Varying a minibinder against a UBP-type domain-containing protein

The starting design is a helical minibinder of 85 residues, set against a UBP-type domain-containing protein from Actinomycetes. Its first helix lies along the target's N-terminal stretch and C-terminal strand, while its second meets an aromatic patch and a neighbouring polar loop. All structures and effects described here are a model's predictions, plausible but untested by experiment.

Target sequence: MRSRARRATRRAQDPAAPATCEHLAASEAPNVLPEPRTPGRCEGCAELGEETWAHLRVCLVCGHLGCCDSSPHQHATEHFRRTGHPVMRSAEPGESWRWCYIDHLVG

Starting binder sequence: QLHRRLSRDEKLSIAQRFVMLIVEIFEEEGKPPPIDDLRMFYFEALKTRNLRELRRLMKRFFRKVHRKYGLSDRAKRDVDAYFSQ

Predicted starting complex, target first:
């Protein structure tokens, strides 16, 4: 049996999770995020000398600003892979949605 | 059962289980999960009324990302197997 098919079967057998997750719930607390190192800019893109992001995401653990998955470098996801910080929020004007990288759920 | 009206929580739970499969597929193919597409999928899922509509959306969503991101035929077989259970 191939590993991917076995893992998918296990996930299908788990009880359905509620619409919220502990990581998203924790991110709703009124917390002061550190000021971003590169306000208004993707930190990783700035380090490369580029401004190639489509949209920005802010890490709700540390305030890191990284570019979205539609951007060439996808620095927000890279930040998650490096740090394990579970929740980001859109940093675009008028947007407040959040994403949990662990539970793959929108908040 | 396919026409029974689903609650918001039921729709999100079913959608999340499907999303977990999609993320797994992307990671096994060496691609970052398509979070912007997945976010929109969740919002569309909440507009469905019953399991028939939700499963239709899930299949349509997979066809879109399969084409958009160049996923393998193996990914298609895994998703087909998911709907056979």
């Amino acid at each position: 049996m191939r590993s991917r098919a076995r893992r998918a079967t296990r996930r299908a057998q788990d009880p359905a999770a509620p619409a919220t997750c502990e990581h998203l719930a924790a991110s709703e607390a009124p917390n002061v995020l550190p000021e971003p190192r590169t306000p208004g800019r993707c930190e990783g893109c700035a380090e490369l000398g580029e401004e190639t992001w489509a949209h920005l995401r802010v890490c709700l653990v540390c305030g890191h600003l990284g570019c979205c998955d539609s951007s060439p470098h996808q620095h927000a996801t890279e930040h998650f892979r490096r740090t394990g910080h579970p929740v980001m929020r859109s940093a675009e004007p008028g947007e407040s949605w959040r994403w949990c990288y662990i539970d793959h759920l929108v908040g | 059962q396919l026409h029974r009206r689903l609650s918001r929580d039921e729709k999100l739970s079913i959608a999340q289980r499907f999303v977990m499969l999609i993320v797994e597929i992307f990671e096994e193919e060496g691609k970052p999960p398509p979070i912007d597409d997945l976010r929109m999928f969740y919002f569309e899922a909440l507009k469905t009324r019953n399991l028939r509509e939700l499963r239709r959306l899930m299949k349509r969503f997979f066809r879109k990302v399969h084409r958009k991101y160049g996923l393998s035929d193996r990914a298609k077989r895994d998703v087909d197997a998911y709907f056979s259970q």

In the binder's first helix, Gln16 hydrogen bonds to the backbone of target Asp103, and Val23 rests against target His104. In the second, Ile35, Leu38 and Tyr42 gather around target Trp99, while Asp36 pairs with target Arg57. Binder Glu28 and Asp78 both form salt bridges with target Arg4. Each round alters the parent sequence, meaning the best-ranked binder so far.

Round 1 makes p.Asp78Asn in the fourth helix, and predicted affinity is much lower. Asparagine is about the size of aspartate but has no charge, and the salt bridge to target Arg4 disappears. The binder shifts, also losing the bridge from its Glu28 to that arginine and the hydrogen bond from its Ser13 to target Ala17. The charge probably helps hold this pose. The parent sequence keeps Asp78.

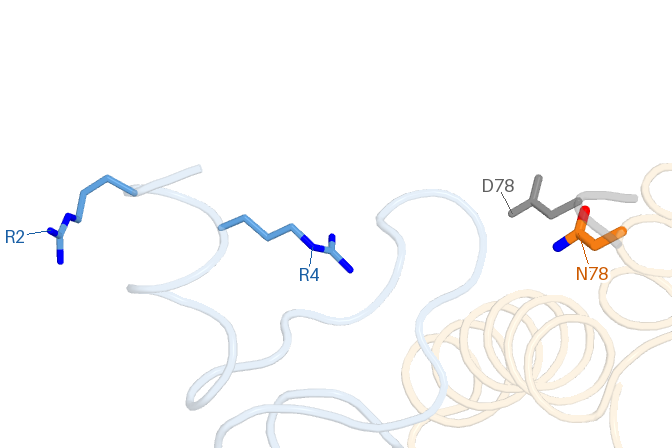
The p.Asp78Asn substitution, with the old side chain in gray, the new one in orange, and target Arg2 and Arg4 in blue. Dashes in these pictures mark polar contacts in a single prediction; the description keeps to bonds found in a majority of the models.

Round 2 tries p.Gln16His, which is predicted to be beneficial. Like glutamine, histidine hydrogen bonds to the backbone of target Asp103 and lies against target Leu105, so its own contacts do not explain the gain. Elsewhere, binder Met20 now meets target His104, and binder Ile35 meets target Asp69. The more rigid ring may seat the first helix better. His16 is carried forward.

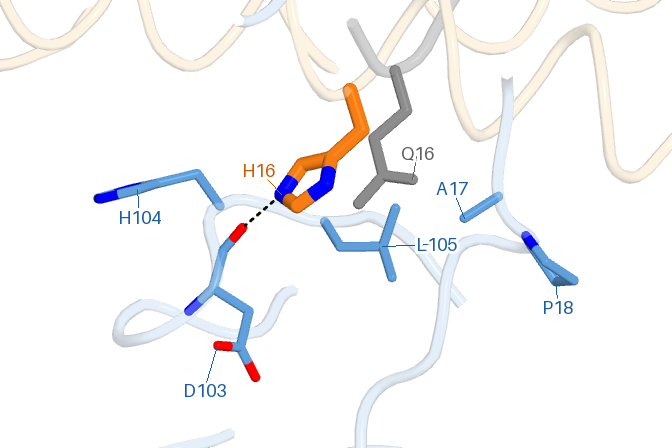
The p.Gln16His substitution beside target Ala17, Pro18, Asp103, His104 and Leu105.

Round 3 combines p.Asp9Ser, p.Arg39Glu, p.Arg74Tyr and p.Asp78Arg, and the variant ranks far lower. In the second helix, Glu39 turns a repulsion with target Arg57 into a salt bridge. Tyr74 removes a positive charge near target Arg4, and binder position 9 stays peripheral. However, Arg78 gives up the salt bridge to target Arg4, and the binder moves. That echoes round 1, though no single substitution can be blamed. None is kept.

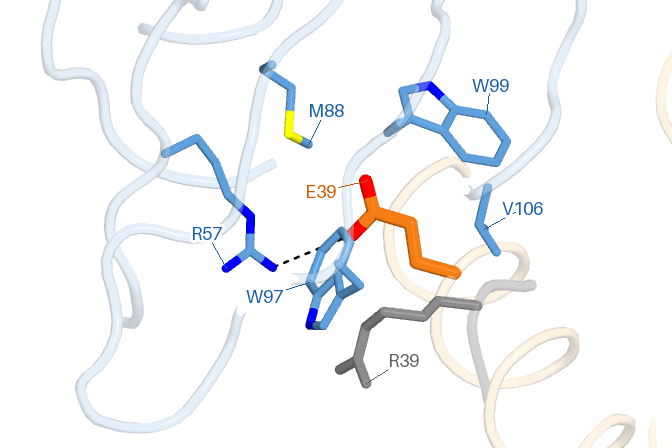
The p.Arg39Glu substitution with target Arg57, Trp97 and Trp99.

With p.Met20His in round 4, predicted affinity is about the same. This first-helix position still touches target His104, and the imidazole adds a hydrogen bond to it. The binder also repositions, gaining some contacts while its Ser13 lets go of target Ala17 and its Tyr42 leaves target Trp99. The gains and losses may cancel, and Met20 stays.

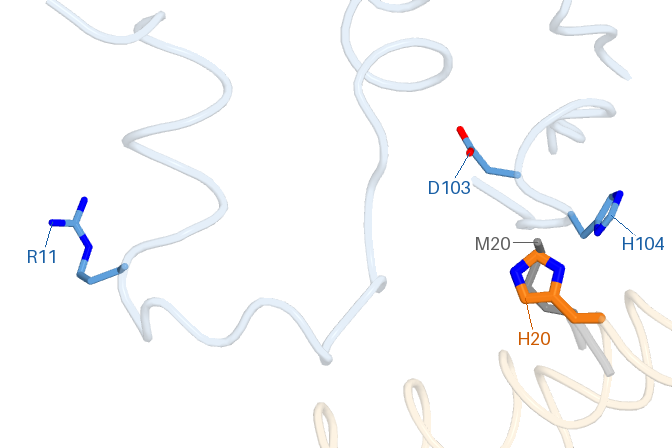
The p.Met20His substitution near target Arg11, Asp103 and His104.

Round 5 brings p.Glu28Val, p.Arg39Gln and p.Tyr82Ser, and the result is more likely to bind, by the model. Uncharged Gln39 ends the repulsion with target Arg57 and lies against both Trp97 and Trp99 of the target. Val28 loses hold of target Arg4, while Ser82 trades contact with target Ala12 for a hydrogen bond from its own backbone to target Gln13. Binder His16 also gains a bond to the backbone of target Pro18. Charge relief is a plausible contributor, but it is not isolated here. All three substitutions enter the parent sequence.

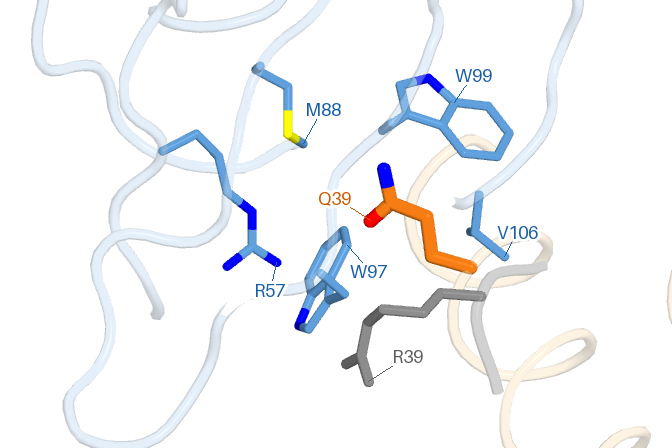
The p.Arg39Gln substitution among target Arg57, Met88, Trp97, Trp99 and Val106.

Round 6 applies the reversal p.Ser82Tyr, which is predicted to be neutral. The tyrosine, in the fourth helix, finds no lasting partner, and the bond to target Gln13 goes. That bond therefore seems dispensable, suggesting that the previous gain came from binder position 28, 39 or both. The parent sequence retains Ser82.

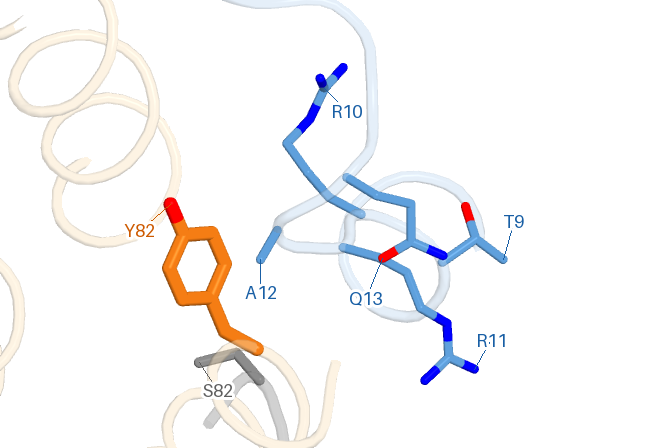
The p.Ser82Tyr substitution alongside target residues Thr9 through Gln13.

In round 7, p.Ile35Val, p.Gln39Val and p.Phe43Asn together lower predicted affinity. All lie in the second helix. Ile35 reaches target Asp69, Thr77, Trp99 and Tyr101, whereas valine, one carbon smaller, reaches only Trp99. Polar Asn43 just grazes target Trp97, where phenylalanine sits firmly. Val39 adds contact with target Val106, but thinner coverage of the aromatic patch probably outweighs it. The set is dropped.

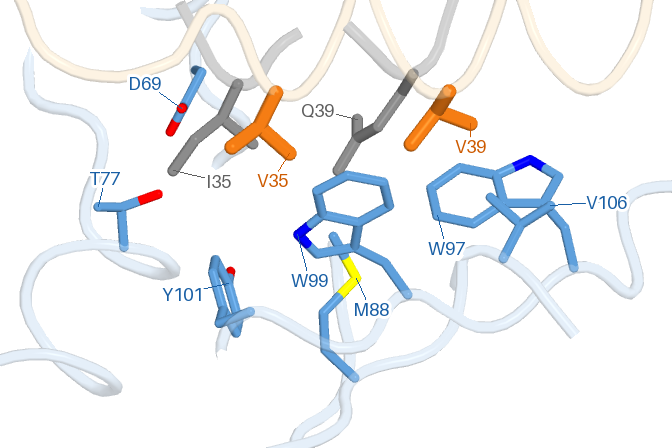
The p.Ile35Val and p.Gln39Val substitutions with target Asp69, Thr77, Trp97, Trp99, Tyr101 and Val106.

Round 8 makes p.Glu24Met, p.Val28Glu, p.Phe43Leu and p.Ser82Tyr, and the variant ranks higher. In the first helix, Met24 brushes target Arg4 and Arg11 where glutamate had no stable contact, and the restored Glu28 leans on target Arg4. Leu43 keeps a hydrophobic side chain on target Trp97, now joined by binder Met40. Tyr82 again gives up the bond to target Gln13. Better cover of the tryptophan or of the target's N-terminal helix could explain the gain, but the credit cannot be divided. This becomes the parent sequence.

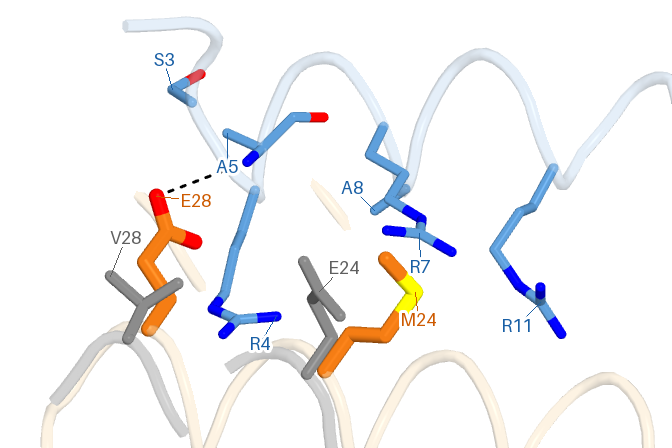
The p.Glu24Met and p.Val28Glu substitutions facing target Arg4, Arg7, Ala8 and Arg11.

Round 9 tests p.Arg17Asp, and the ranking is essentially unchanged. The first-helix arginine only skims target Ala12 and Ala17, while aspartate forms a salt bridge with target Arg10. An acid suits this arginine-rich stretch, but the pairing may only just repay the cost of displacing water from the charges. It is not adopted.

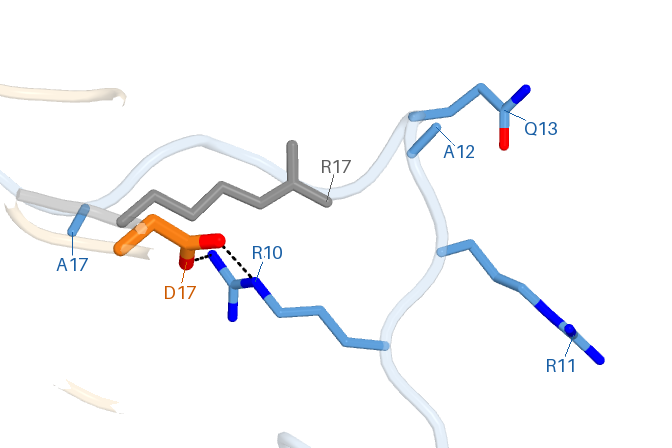
The p.Arg17Asp substitution near target Arg10, Ala12 and Ala17.

Round 10 places p.Gln85Val at the binder's C-terminus, leaving predicted affinity about level. A faint contact with target Ala12 gives way to one with target Thr9, and binder Met24 settles against target Arg4. Chain ends are often mobile, which may limit what a small hydrophobic contact adds. Gln85 remains.

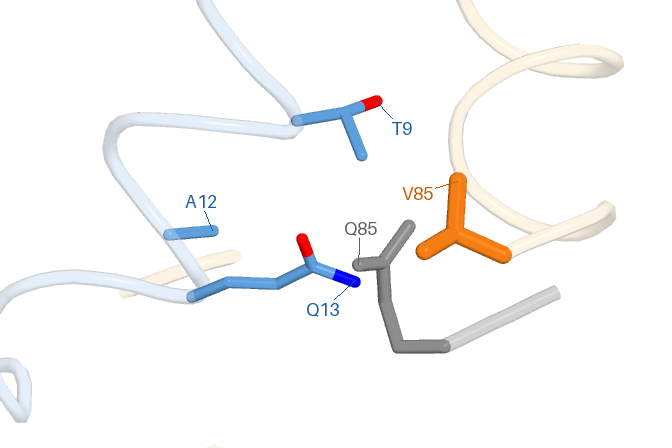
The p.Gln85Val substitution with target Thr9, Ala12 and Gln13.

Round 11 introduces p.Arg17Gly, p.Val19Gln, p.Met20Phe and p.Gln39Phe, and the model finds binding far less likely. In the parent sequence, the three first-helix residues touch the target only lightly, while Gln39 lies on target Trp97 and Trp99. The variant cannot be placed reliably, so there are no new contacts to interpret. Glycine may weaken the helix, or the phenylalanines may crowd the interface. All four are discarded.

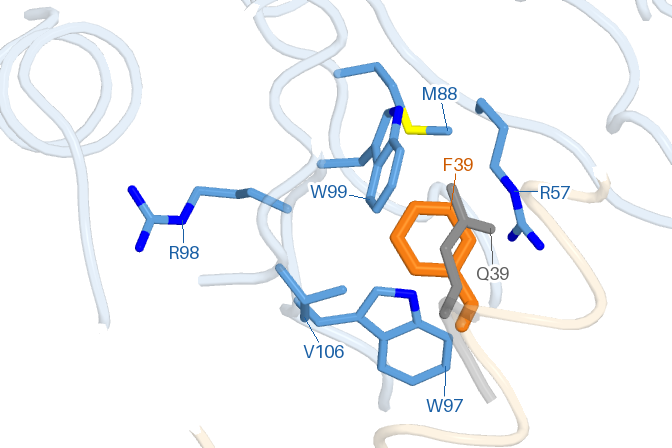
The p.Gln39Phe substitution with target Arg57, Trp97, Trp99 and Val106.

Round 12 groups p.His16Gln, p.Val23Ala, p.Glu28Asn and p.Gln39Arg, a set predicted to be strongly deleterious. The binder slides, and Gln16 bonds to the target backbone at Ala19 and Val106, where histidine used Pro18 and Asp103. Ala23 touches target Trp99 as well as His104, Asn28 moves from target Arg4 to Ala5, and Arg39 keeps target Trp97 but loses Trp99. Undoing round 2 probably contributes, although the others may share the cost. The parent sequence stands.

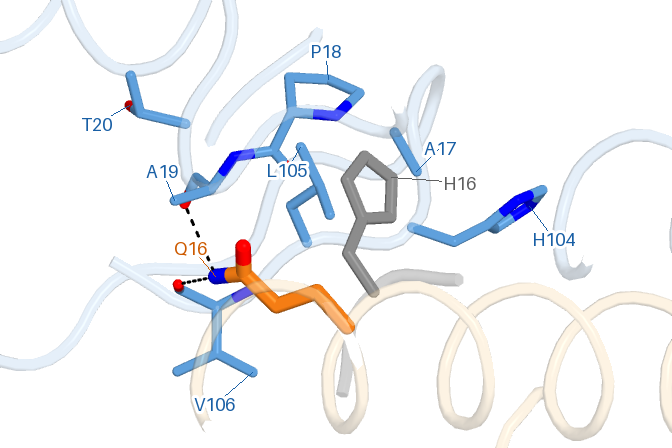
The p.His16Gln substitution beside target Pro18, Ala19, Leu105 and Val106.

After p.Asp36Lys in round 13, predicted affinity is far lower. This second-helix aspartate forms a salt bridge with target Arg57 and nestles against the target's Cys68 to Ser70 loop, hydrogen bonding to the backbone of Asp69 and Ser70 and to the serine's hydroxyl. With lysine, the model finds no dependable arrangement. A longer, positive side chain cannot accept hydrogen bonds as a carboxylate does, and would likely repel the arginine. Asp36 is retained.

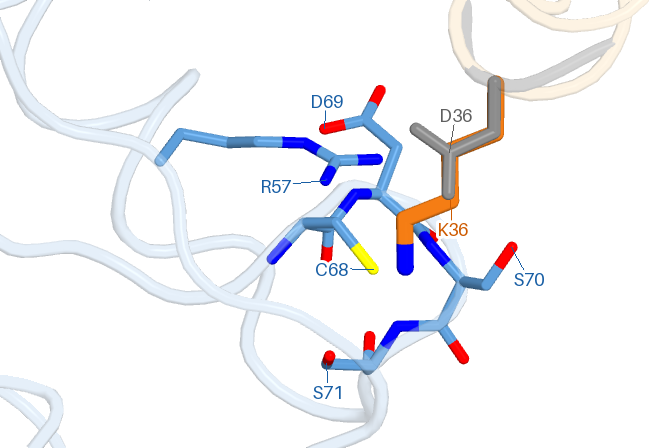
The p.Asp36Lys variant laid onto the parent's pose, with target Arg57 and Cys68 through Ser71.

Round 14 tries p.His16Ser, p.Val23Leu and p.Gln39Ser, and this variant ranks much lower. Ser16 keeps the bond to the backbone of target Pro18 but loses target Asp103, Ala17 and Leu105. Ser39 touches target Trp97 without reaching Trp99. Leu23 still meets target His104, though binder Tyr42 no longer rests on it. The serines may be too short to span their sites, but neither is tested alone. Nothing carries forward.

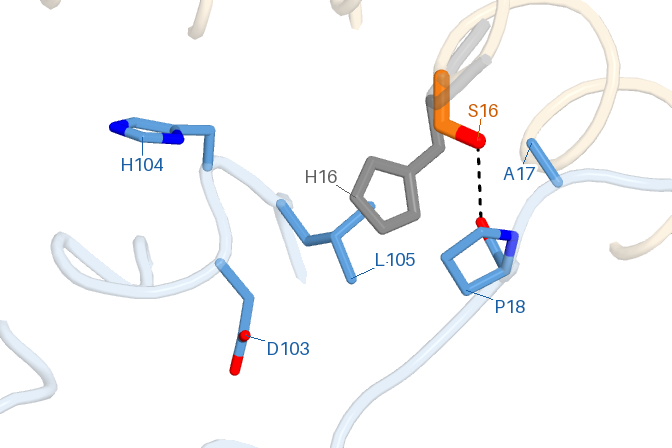
The p.His16Ser substitution among target Ala17, Pro18, Asp103, His104 and Leu105.

Round 15 makes p.Tyr42Ile, which is predicted to be highly deleterious. From the second helix, tyrosine spreads across target Trp99, His104, Leu105 and Val106 and hydrogen bonds to the backbone of that histidine. Isoleucine retains only target Val106. Hydrophobicity alone appears insufficient without the ring's reach and its hydroxyl, so Tyr42 stays.

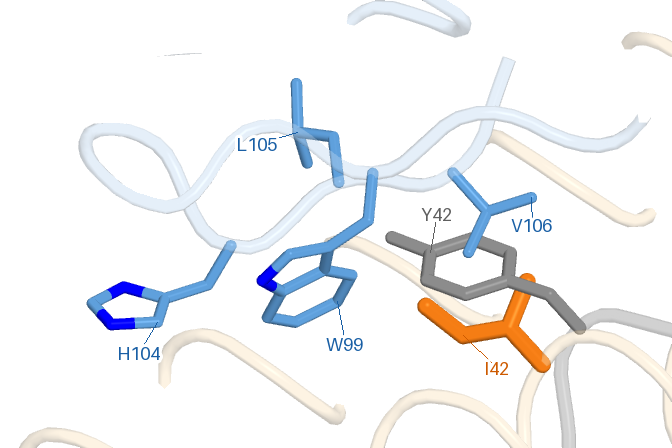
The p.Tyr42Ile substitution against target Trp99, His104, Leu105 and Val106.

Round 16 combines p.Met20Leu, p.Pro33Asn and p.Gln39Ile, and binding is about as likely as before, by the model. Leu20 and the loop residue Asn33 make only glancing contacts, like the residues they replace. Ile39 keeps both target tryptophans and adds target Val106. Meanwhile, binder Asp36 sits less closely against target Cys68 and Ser70, and binder Met40 leaves target Trp97. The parent sequence is unchanged.

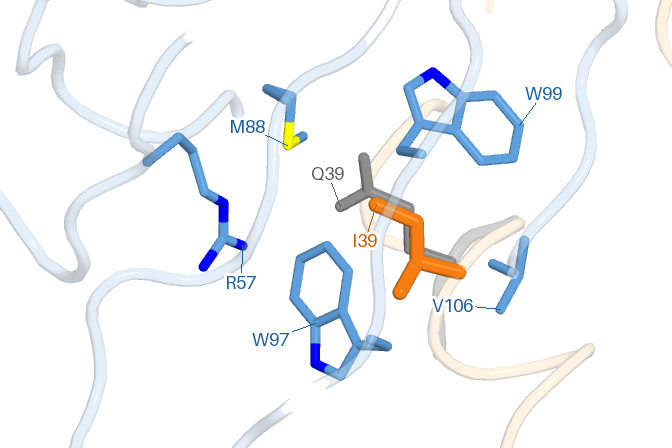
The p.Gln39Ile substitution with target Arg57, Trp97, Trp99 and Val106.

Round 17 takes p.Gln39Ile alone, and it is predicted to be neutral. The same exchange appears: contact with target Val106 is gained, while binder Asp36 and Met40 lose some of theirs. Position 39 thus seems to accept either a polar or a hydrophobic uncharged residue of this size. Gln39 is kept.

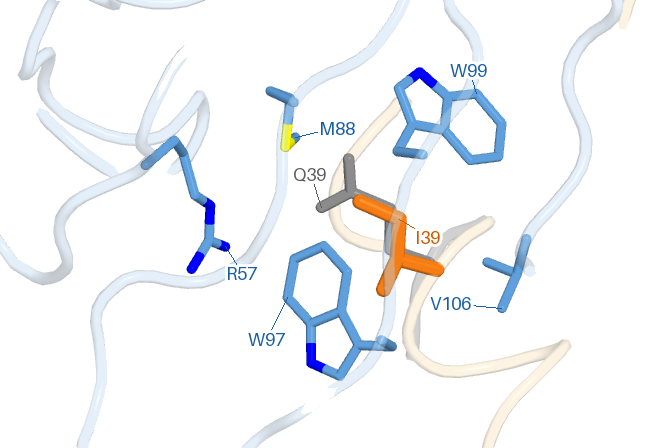
The p.Gln39Ile substitution among target Arg57, Met88, Trp97, Trp99 and Val106.

The best design overall comes from round 8. It ranks far higher than the start and has a confidently predicted interface. Its net substitutions are p.Gln16His, p.Glu24Met, p.Arg39Gln and p.Phe43Leu, since positions 28 and 82 return to their starting residues.

Final binder sequence: QLHRRLSRDEKLSIAHRFVMLIVMIFEEEGKPPPIDDLQMFYLEALKTRNLRELRRLMKRFFRKVHRKYGLSDRAKRDVDAYFSQ

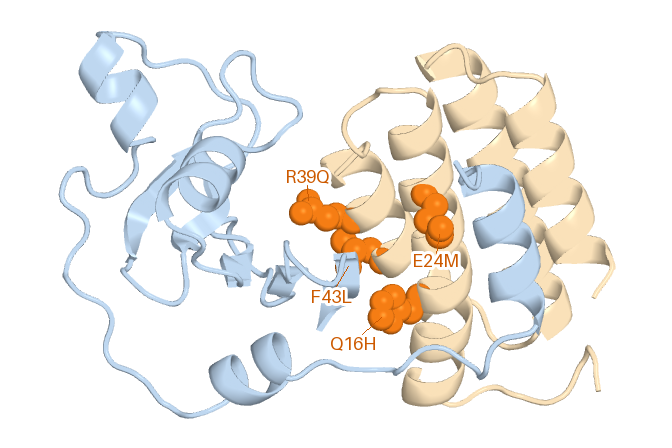
The whole final complex, with the target pale blue, the binder pale orange, and side chains that differ from the start as orange spheres.

The predictions favor a binder anchored by its second helix. Position 36 calls for a short acid that fits target Arg57 and the Cys68 to Ser70 loop, and position 42 for a tyrosine spanning target Trp99 and the C-terminal strand. Around them, the binder's hydrophobic Ile35, Leu38, Met40 and Leu43 cover the target's aromatic patch, and an uncharged glutamine or isoleucine suits position 39. On the first helix, histidine is favored at position 16, where it links the backbones of target Pro18 and Asp103.

The predictions argue against lysine at binder position 36, isoleucine at 42 and, at least in the early designs, removing the acid at 78 that faces target Arg4. Combinations that shrink positions 16, 35 or 39 also rank lower, though individual blame is uncertain. Extra contacts from binder positions 17, 20 and 85 bring no clear predicted benefit, so preserving the central anchors comes first.